# Mutating a nanobody against a Pseudovibrio GNAT acetyltransferase domain protein

Target, an acetyltransferase (GNAT) domain-containing protein from Pseudovibrio: MVVPIFRVAKVDDVSALLALEAHYMAELEPKNFERWRAAKATHRKRIEMMLIRTFVAEMADEIVGYCYWGLHKEKAHIFNMYVHADFRRYGLAKCLLERTEEDILKKGFSLWTFCPLSTQPAKVFIEQLGYQLQRDDGEHMHMVKERAG

Starting nanobody, numbered sequentially along the chain: QVQLVESGGGLVQAGGSLRLACIASGRTSILVYMAWFRQAPGKEREFVAAIQVDEDSTYYGESVKGRFTISRDNAKNTVYLQMNRLKPEDTAVYFCAATNRFSRRPSRPDKYQFWGQGTQVTVSS

Predicted starting complex, target first:
């Protein structure tokens, strides 16, 4: 049994993160994939700038998932979370989210948002992790989580 | 849902050159690596070379380093293997492979999900 490793991203992970983001786009936002691909250099630069707030799941020599956060209008916000289709297990997504939440708390935030696509089937899973749906605008579910530090 | 078709194999004298091509079709947008492996009769499959799609990073097996070059044509979803200074021990069926997984060690065949039918390369003395 291969034990997953959850850690902050490094420069050496940038190529893997870009590949995983392409998988996210192809699977979940296929109408935007070609536009995303045309701007790949911009996305690479963004990934490089966000490494210290990005967490990866590693199994053996493969990077198989990520989650990253930052500030959006001065509030903590989880921008995206994705696990490679071949590695979808409850433990990976939950652990990635928990590591990311730990970093948010460590940086002094006790409230944060996460806006996954409305069409994602993971709503119940995310709610079970303590997120509350605030609104669904037809494209994204706007979710919030609050924890006392 | 990725199909790989190899071409360019054949008979060549030792010291000669061949260029293999592998054309990918289907859901190619998610591919991370394309690679060449080879298998001689009675032997285990051997890693030859790999290229990371969109990054152009290349990897070579020790027995071919310096003699073989892997390259990619983005517009055609095609990967090439330029084989120079061929030796009789390069005789094998050459397989194109592809994967949608990122790995730091793309030389392992168990990381590859999609395989071509293979093309024969025969190097005579």
């Amino acid at each position: 049994m291969v034990v997953p490793i959850f850690r902050v991203a490094k420069v050496d992970d940038v190529s893997a993160l870009l590949a995983l983001e392409a998988h996210y786009m192809a699977e979940l936002e296929p109408k935007n994939f070609e536009r995303w691909r045309a701007a790949k250099a911009t996305h690479r630069k963004r990934i490089e700038m966000m490494l210290i707030r990005t967490f990866v799941a590693e199994m053996a020599d493969e990077i198989v998932g990520y989650c990253y956060w930052g500030l959006h209008k001065e509030k903590a916000h989880i921008f995206n979370m994705y696990v490679h289709a071949d590695f979808r297990r409850y433990g990976l997504a939950k652990c990635l989210l928990e590591r990311t939440e730990e970093d948010i708390l460590k940086k002094g935030f006790s409230l944060w948002t996460f806006c996954p696509l409305s069409t994602q089937p993971a709503k119940v899973f995310i709610e079970q992790l303590g997120y509350q749906l605030q609104r669904d605008d037809g494209e994204h579910m706007h979710m919030v989580k609050e924890r006392a530090g | 849902q990725v199909q790989l078709v190899e071409s360019g194999g054949g008979l060549v004298q030792a010291g000669g050159s061949l260029r293999l091509a592998c054309i990918a079709s289907g859901r190619t947008s998610i591919l991370v690596y394309m690679a060449w492996f080879r298998q001689a009769p009675g032997k285990e499959r051997e890693f030859v070379a790999a290229i990371q799609v969109d990054e152009d990073s290349t990897y070579y097996g020790e027995s071919v380093k310096g003699r073989f070059t892997i390259s990619r044509d983005n517009a055609k979803n095609t990967v090439y293997l330029q084989m120079n200074r061929l030796k009789p021990e390069d005789t094998a069926v050459y397989f194109c492979a592809a994967t949608n997984r990122f790995s730091r060690r793309p030389s392992r065949p168990d990381k590859y999900q999609f395989w071509g039918q293979g093309t024969q390369v025969t190097v005579s003395s």

All structures and changes in binding described here were predicted by computation, and none was confirmed by measurement.

## D54M

In the nanobody's CDR2, Asp54 formed a salt bridge with the target's Lys40. Replacing it with methionine was predicted to improve binding, and the mutant became the baseline. Met54 packed against the target's Leu18, Trp36 and Lys40, while its backbone hydrogen-bonded to Lys40. Covering this largely nonpolar patch probably repaid the loss of the charge pair.

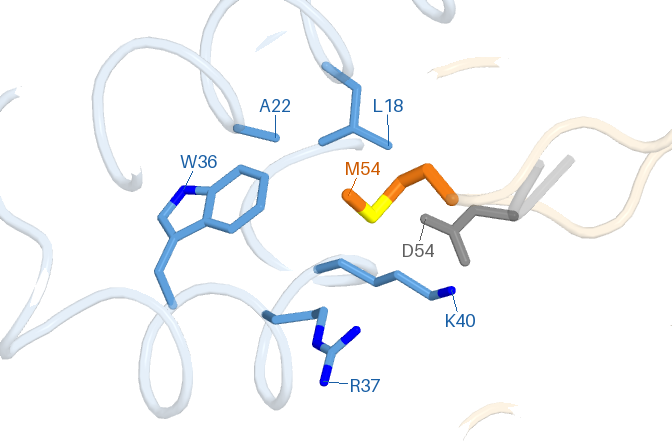
D54M near the target's Leu18, Trp36 and Lys40, with the old side chain gray, the new one orange and target residues blue. Dashes in these pictures mark polar contacts in a single prediction; the text goes by what most predictions agree on, which may be fewer bonds.

## R101I+K111R

Both mutations lay in CDR3. Arg101 touched the target's Phe87 and paired with Glu62, while Lys111 paired with Asp61 and Glu62. The calculation rated the mutant about level with the baseline, which was retained. Ile101 packed against the target's Glu62, His84 and Phe87, and Arg111 paired with Glu62 and hydrogen-bonded to the Ala60 backbone. New packing may have offset the lost salt bridges.

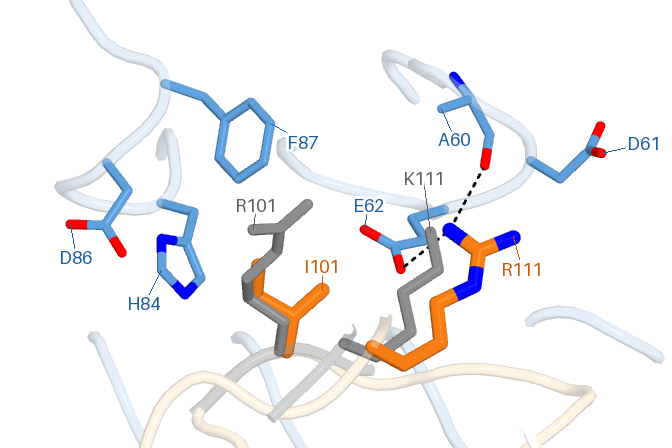
R101I+K111R with the target's Ala60, Asp61, Glu62, His84 and Phe87.

## I30V

Ile30 in CDR1 packed against the target's His23 and hydrogen-bonded to it through the backbone. Shortening it to valine left predicted binding essentially unchanged, so isoleucine stayed. Val30 preserved both interactions, suggesting that the extra methyl group contributed little.

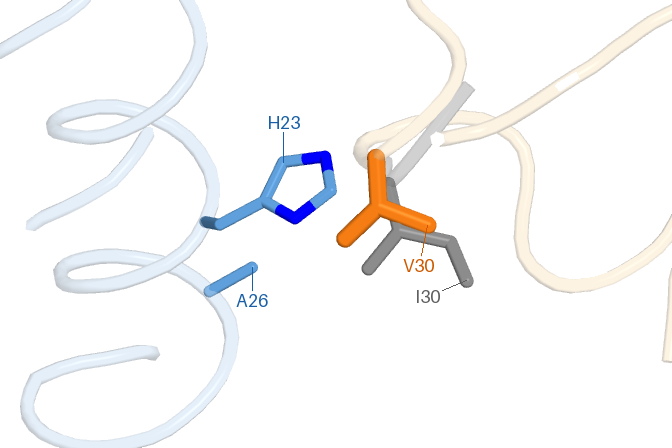
I30V beside the target's His23 and Ala26.

## S103D+R104N

In the baseline's CDR3, Ser103 hydrogen-bonded to the target's Asp61, and Arg104 paired with Asp13 while lying near the like-charged Arg7. This mutant came out behind in the prediction and was dropped. Asp103 found no stable partner, Asn104 hydrogen-bonded to the target's Asp12 backbone, and the nanobody shifted, losing CDR1 contacts with His23 and Phe33. An added carboxylate may have been repelled by this acidic surface, although neither mutation was tested alone.

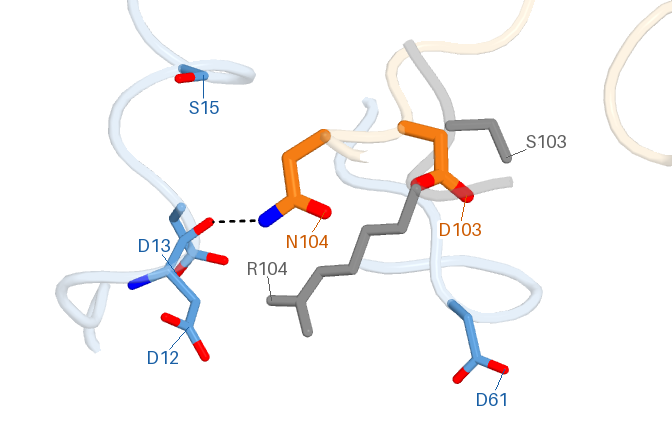
S103D+R104N with the target's Asp12, Asp13, Ser15 and Asp61.

## I30Y+R101P

These mutations replaced Ile30, which rested on the target's His23, and Arg101, which met Glu62 and Phe87. The mutant was predicted to bind worse and was discarded. In a shifted pose, Tyr30 lay against the target's His84, Ala85 and Asp86, and Pro101 packed only against Glu62. Either tyrosine's bulk or proline's constraint on the backbone could have disturbed the fit.

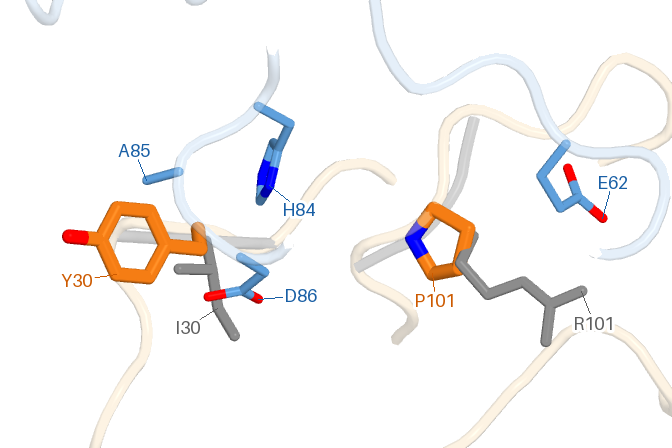
I30Y+R101P with the target's Glu62, His84, Ala85 and Asp86, the old binder laid onto the new pose.

## R101Q+R104K

The nanobody's Arg101 and Arg104 formed salt bridges with the target's Glu62 and Asp13, respectively. Changing them to glutamine and lysine made no appreciable difference in the prediction, and the baseline stood. Gln101 packed against Glu62, and Lys104 kept the Asp13 pairing. The pose shifted, and new contacts from the nanobody's Gln52 to the target's Ala19 and His23 perhaps compensated for those lost by CDR1.

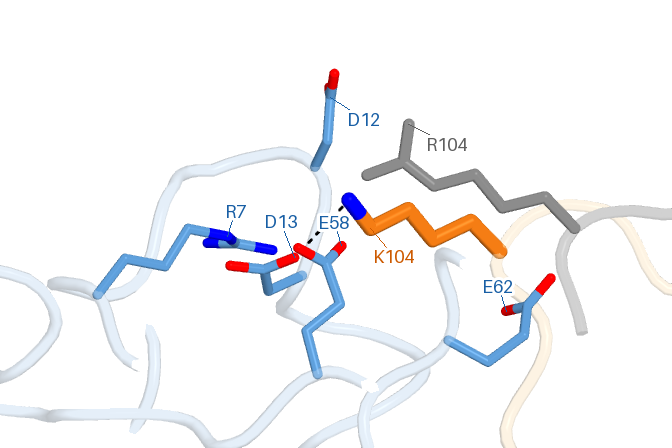
R104K with the target's Arg7, Asp12, Asp13, Glu58 and Glu62.

## R104V+R105N

Here the mutations removed neighboring CDR3 charges: Arg104, paired with the target's Asp13, and Arg105, paired with Asp61. Predicted binding was about the same, and neither was kept. Val104 only grazed the target's Glu62, and Asn105 had no lasting contact. The nanobody again shifted, and a new salt bridge from its Arg27 to the target's Asp86 may have helped balance the losses.

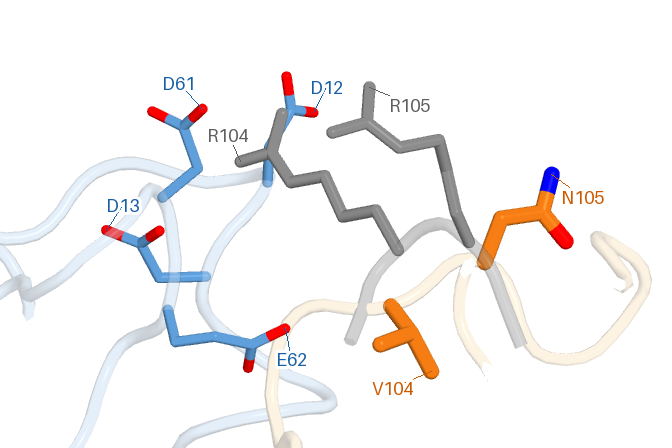
R104V+R105N with the target's Asp12, Asp13, Asp61 and Glu62.

## S103T+R104K

Ser103, hydrogen-bonded to the target's Asp61, became threonine, and Arg104, paired with Asp13, became lysine. The calculation strongly favored this mutant, making it the baseline. Thr103 itself made little contact, but Lys104 paired with the target's Glu58, packed against Asp61 and formed a backbone-to-backbone hydrogen bond with it. The nanobody's Phe102 gained a similar bond with the target's Ile63.

CDR3 thus seemed better seated along this stretch of the target. Threonine's branched side chain favors an extended backbone and may have helped. R104K had brought no net gain alongside R101Q, but the credit here could not be assigned to either mutation alone.

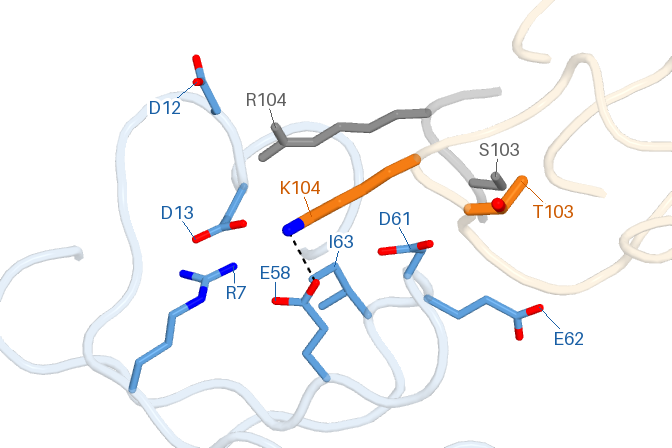
S103T+R104K with the target's Arg7, Asp13, Glu58, Asp61, Glu62 and Ile63.

## R101Y+R105K

In the new baseline, Arg101 paired with the target's Glu62 and Asp86 and packed against His84 and Phe87, while Arg105 paired with Asp61. Substituting tyrosine and lysine was predicted to impair binding severely, so both arginines remained. The replacements made only glancing contacts, and the backbone bonds to the target's Asp61 and Ile63 disappeared. Since isoleucine and glutamine had been tolerated at 101 in earlier combinations, the ring's shape or the change at 105 may have mattered as much as the lost charge.

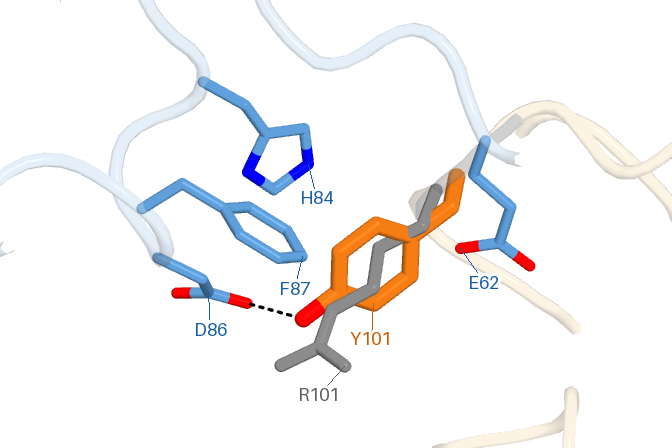
R101Y with the target's Glu62, His84, Asp86 and Phe87.

## Q52L+K111R

Gln52 in CDR2 lightly touched the target's Ser15, and Lys111 in CDR3 paired with Glu62 and hydrogen-bonded to the Ala60 backbone. The mutant came out ahead in the prediction, and both mutations entered the baseline. Leu52 remained at the margin. Arg111 packed against the target's Asp61 and Glu62 and paired with Asp61, which lost its salt bridge to the nanobody's Arg105 but gained a hydrogen bond from Thr103. The broad guanidinium group may have suited this acidic loop, though its contribution was not separated from leucine's.

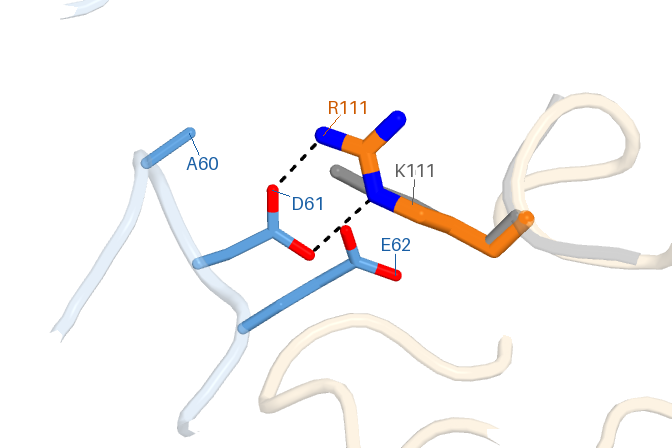
K111R with the target's Ala60, Asp61 and Glu62.

## R111Y

The nanobody's Arg111 lay across the target's Asp61 and Glu62, forming a salt bridge with the former. Tyrosine in its place was disfavored by the calculation and was not adopted. Tyr111 hydrogen-bonded to Asp61 and packed against Glu62, but the nanobody's Phe102 lost its backbone bond to the target's Ile63. A neutral hydroxyl was apparently an incomplete substitute for a positive charge.

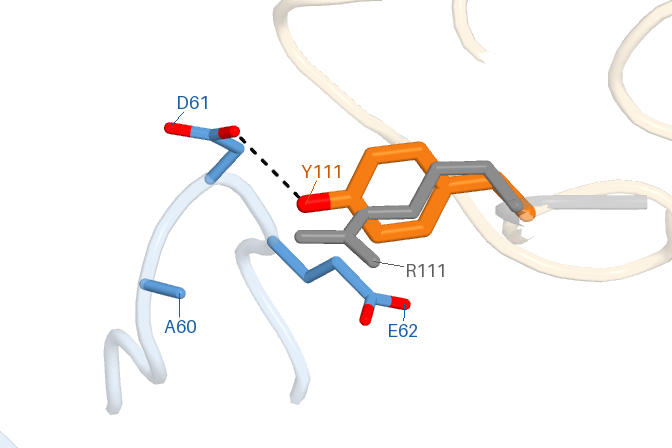
R111Y with the target's Ala60, Asp61 and Glu62.

## S29G+R111L

Ser29 in CDR1 packed against the target's Phe33, and Arg111 paired with Asp61. With glycine and leucine at these positions, the nanobody was predicted to bind much worse, and the baseline was kept. Gly29 made no consistent contact, and Leu111 scarcely reached the target's Glu62. Both losses could have contributed, since glycine had no side chain to pack and leucine offered nothing polar to the carboxylates.

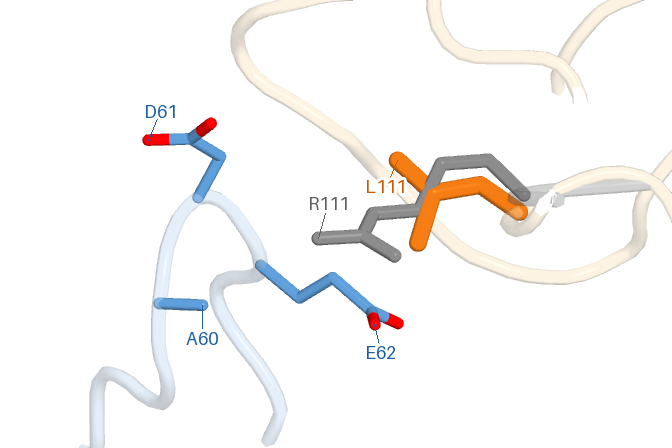
R111L with the target's Ala60, Asp61 and Glu62.

## F102S+R111I

Besides its backbone bond to the target's Ile63, Phe102 in CDR3 packed against Ser15, Ala16 and Ile63. It became serine, while Arg111, the partner of Asp61, became isoleucine. The mutant fell far behind in the prediction and was set aside. Ser102 kept the backbone bond but packed only against Ala16, and Ile111 just brushed Glu62. Lost packing and lost charge probably both counted, and the nanobody's Arg101 also let go of the target's His84 and Asp86.

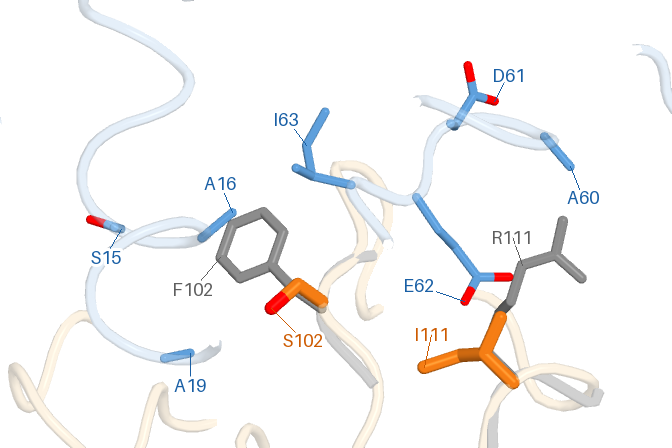
F102S+R111I with the target's Ser15, Ala16, Asp61, Glu62 and Ile63.

## R111F

This single mutation exchanged Arg111, with its salt bridge to the target's Asp61, for phenylalanine. It was predicted to impair binding greatly, and arginine stayed. Phe111 packed against the target's Glu62 but could not hydrogen-bond to Asp61, and the nanobody's Arg101 lost packing against Glu62, His84 and Asp86. The milder penalty for tyrosine, which differs only by a hydroxyl, suggested that polarity mattered here.

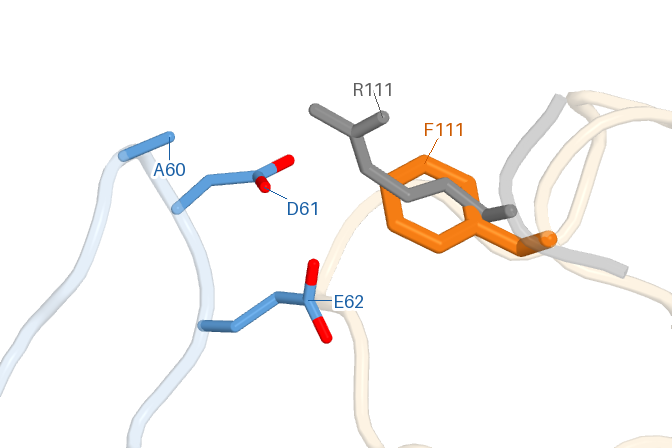
R111F with the target's Ala60, Asp61 and Glu62.

## F102G+R108Y

Within CDR3, Phe102 sat against the target's Ser15, Ala16 and Ile63, whereas Arg108 had no regular partner. The calculation strongly disfavored their replacement by glycine and tyrosine, and the baseline held. Gly102 made only faint contacts, and Tyr108 still did not engage the target. Removing the ring at 102, and perhaps loosening the loop, was the likelier cause.

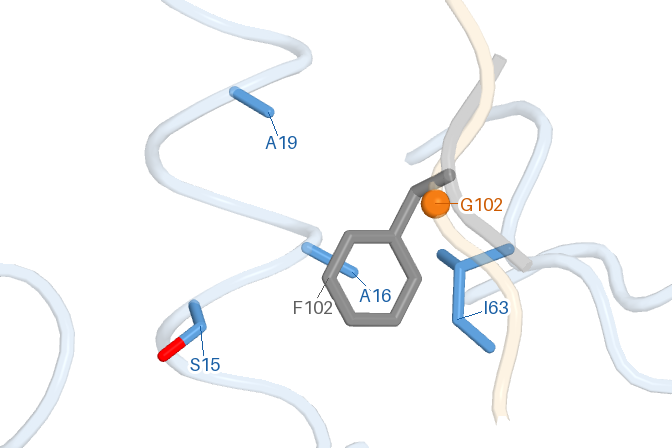
F102G with the target's Ser15, Ala16, Ala19 and Ile63.

## F102R+R111K

Phe102, packed against the target's Ser15, Ala16 and Ile63, became arginine, and Arg111, paired with Asp61, reverted to lysine. This mutant was predicted to bind far worse and was abandoned. No reliable bound arrangement emerged, so its contacts could not be interpreted. Lysine had served at 111 in earlier baselines, which cast suspicion on the charge placed in phenylalanine's largely nonpolar site.

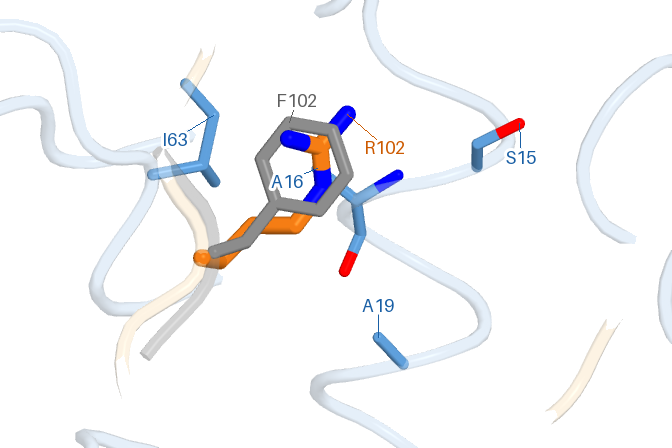
F102R with the target's Ser15, Ala16, Ala19 and Ile63.

## R108F+R111K

Arg108, which had no steady hold on the target, became phenylalanine, and Arg111, lying on the target's Asp61 and Glu62, became lysine. The prediction was roughly unchanged, as was the baseline. Phe108 found no partner, Lys111 hydrogen-bonded to the target's Ala60 backbone, and the nanobody's Arg105 regained its salt bridge with Asp61. Tolerance of these changes further implicated position 102 in the two preceding mutants.

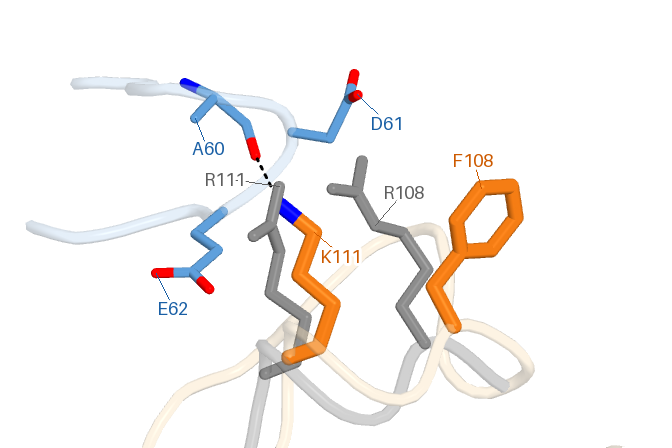
R108F+R111K with the target's Ala60, Asp61 and Glu62.

## L52M

Leu52 in CDR2 made only slight contact with the target's Ser15. Methionine there came out behind in the prediction, so leucine was retained. Met52 packed against Ser15, while the nanobody's Arg101 lost packing against the target's Glu62 and Asp86. The local contacts did not explain the penalty.

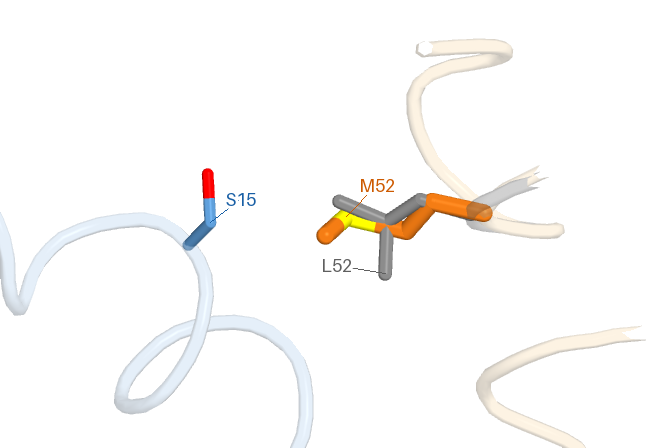
L52M beside the target's Ser15.

## The resulting design

The best design carried Q52L+D54M+S103T+R104K+K111R. It had a confidently modelled interface and was predicted to bind far better than the starting nanobody.

Final sequence: QVQLVESGGGLVQAGGSLRLACIASGRTSILVYMAWFRQAPGKEREFVAAILVMEDSTYYGESVKGRFTISRDNAKNTVYLQMNRLKPEDTAVYFCAATNRFTKRPSRPDRYQFWGQGTQVTVSS

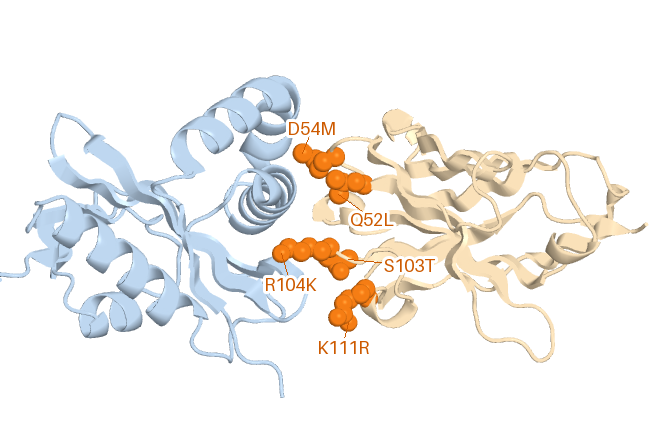
The final complex, with the target pale blue, the binder pale orange and side chains that differ from the start as orange spheres.

## What the predictions favored against this target

On the target's helices, the predictions favored nonpolar packing: methionine at nanobody position 54 against Leu18, Trp36 and Lys40, phenylalanine at 102 against Ser15 and Ala16, and isoleucine or valine at 30 against His23. The nanobody's Ser29, Val32, Glu55 and Asn100 also contacted these helices but were never varied alone.

Along the target's acidic stretch from Glu58 to Glu62, they favored a positively charged CDR3 held by backbone hydrogen bonds to Asp61 and Ile63. Thr103 with Lys104 gave the largest predicted gain, and position 111 preferred arginine or lysine. Arg101 spanned the target's Glu62 and Asp86, although its charge had seemed dispensable in an earlier baseline. Position 108 appeared to matter little.

The predictions argued against neutral side chains at 111, especially wholly nonpolar ones, and against methionine at 52. In combined mutants, they also disfavored small or charged residues at 102, aspartate at 103, proline or tyrosine at 101, tyrosine at 30 and glycine at 29.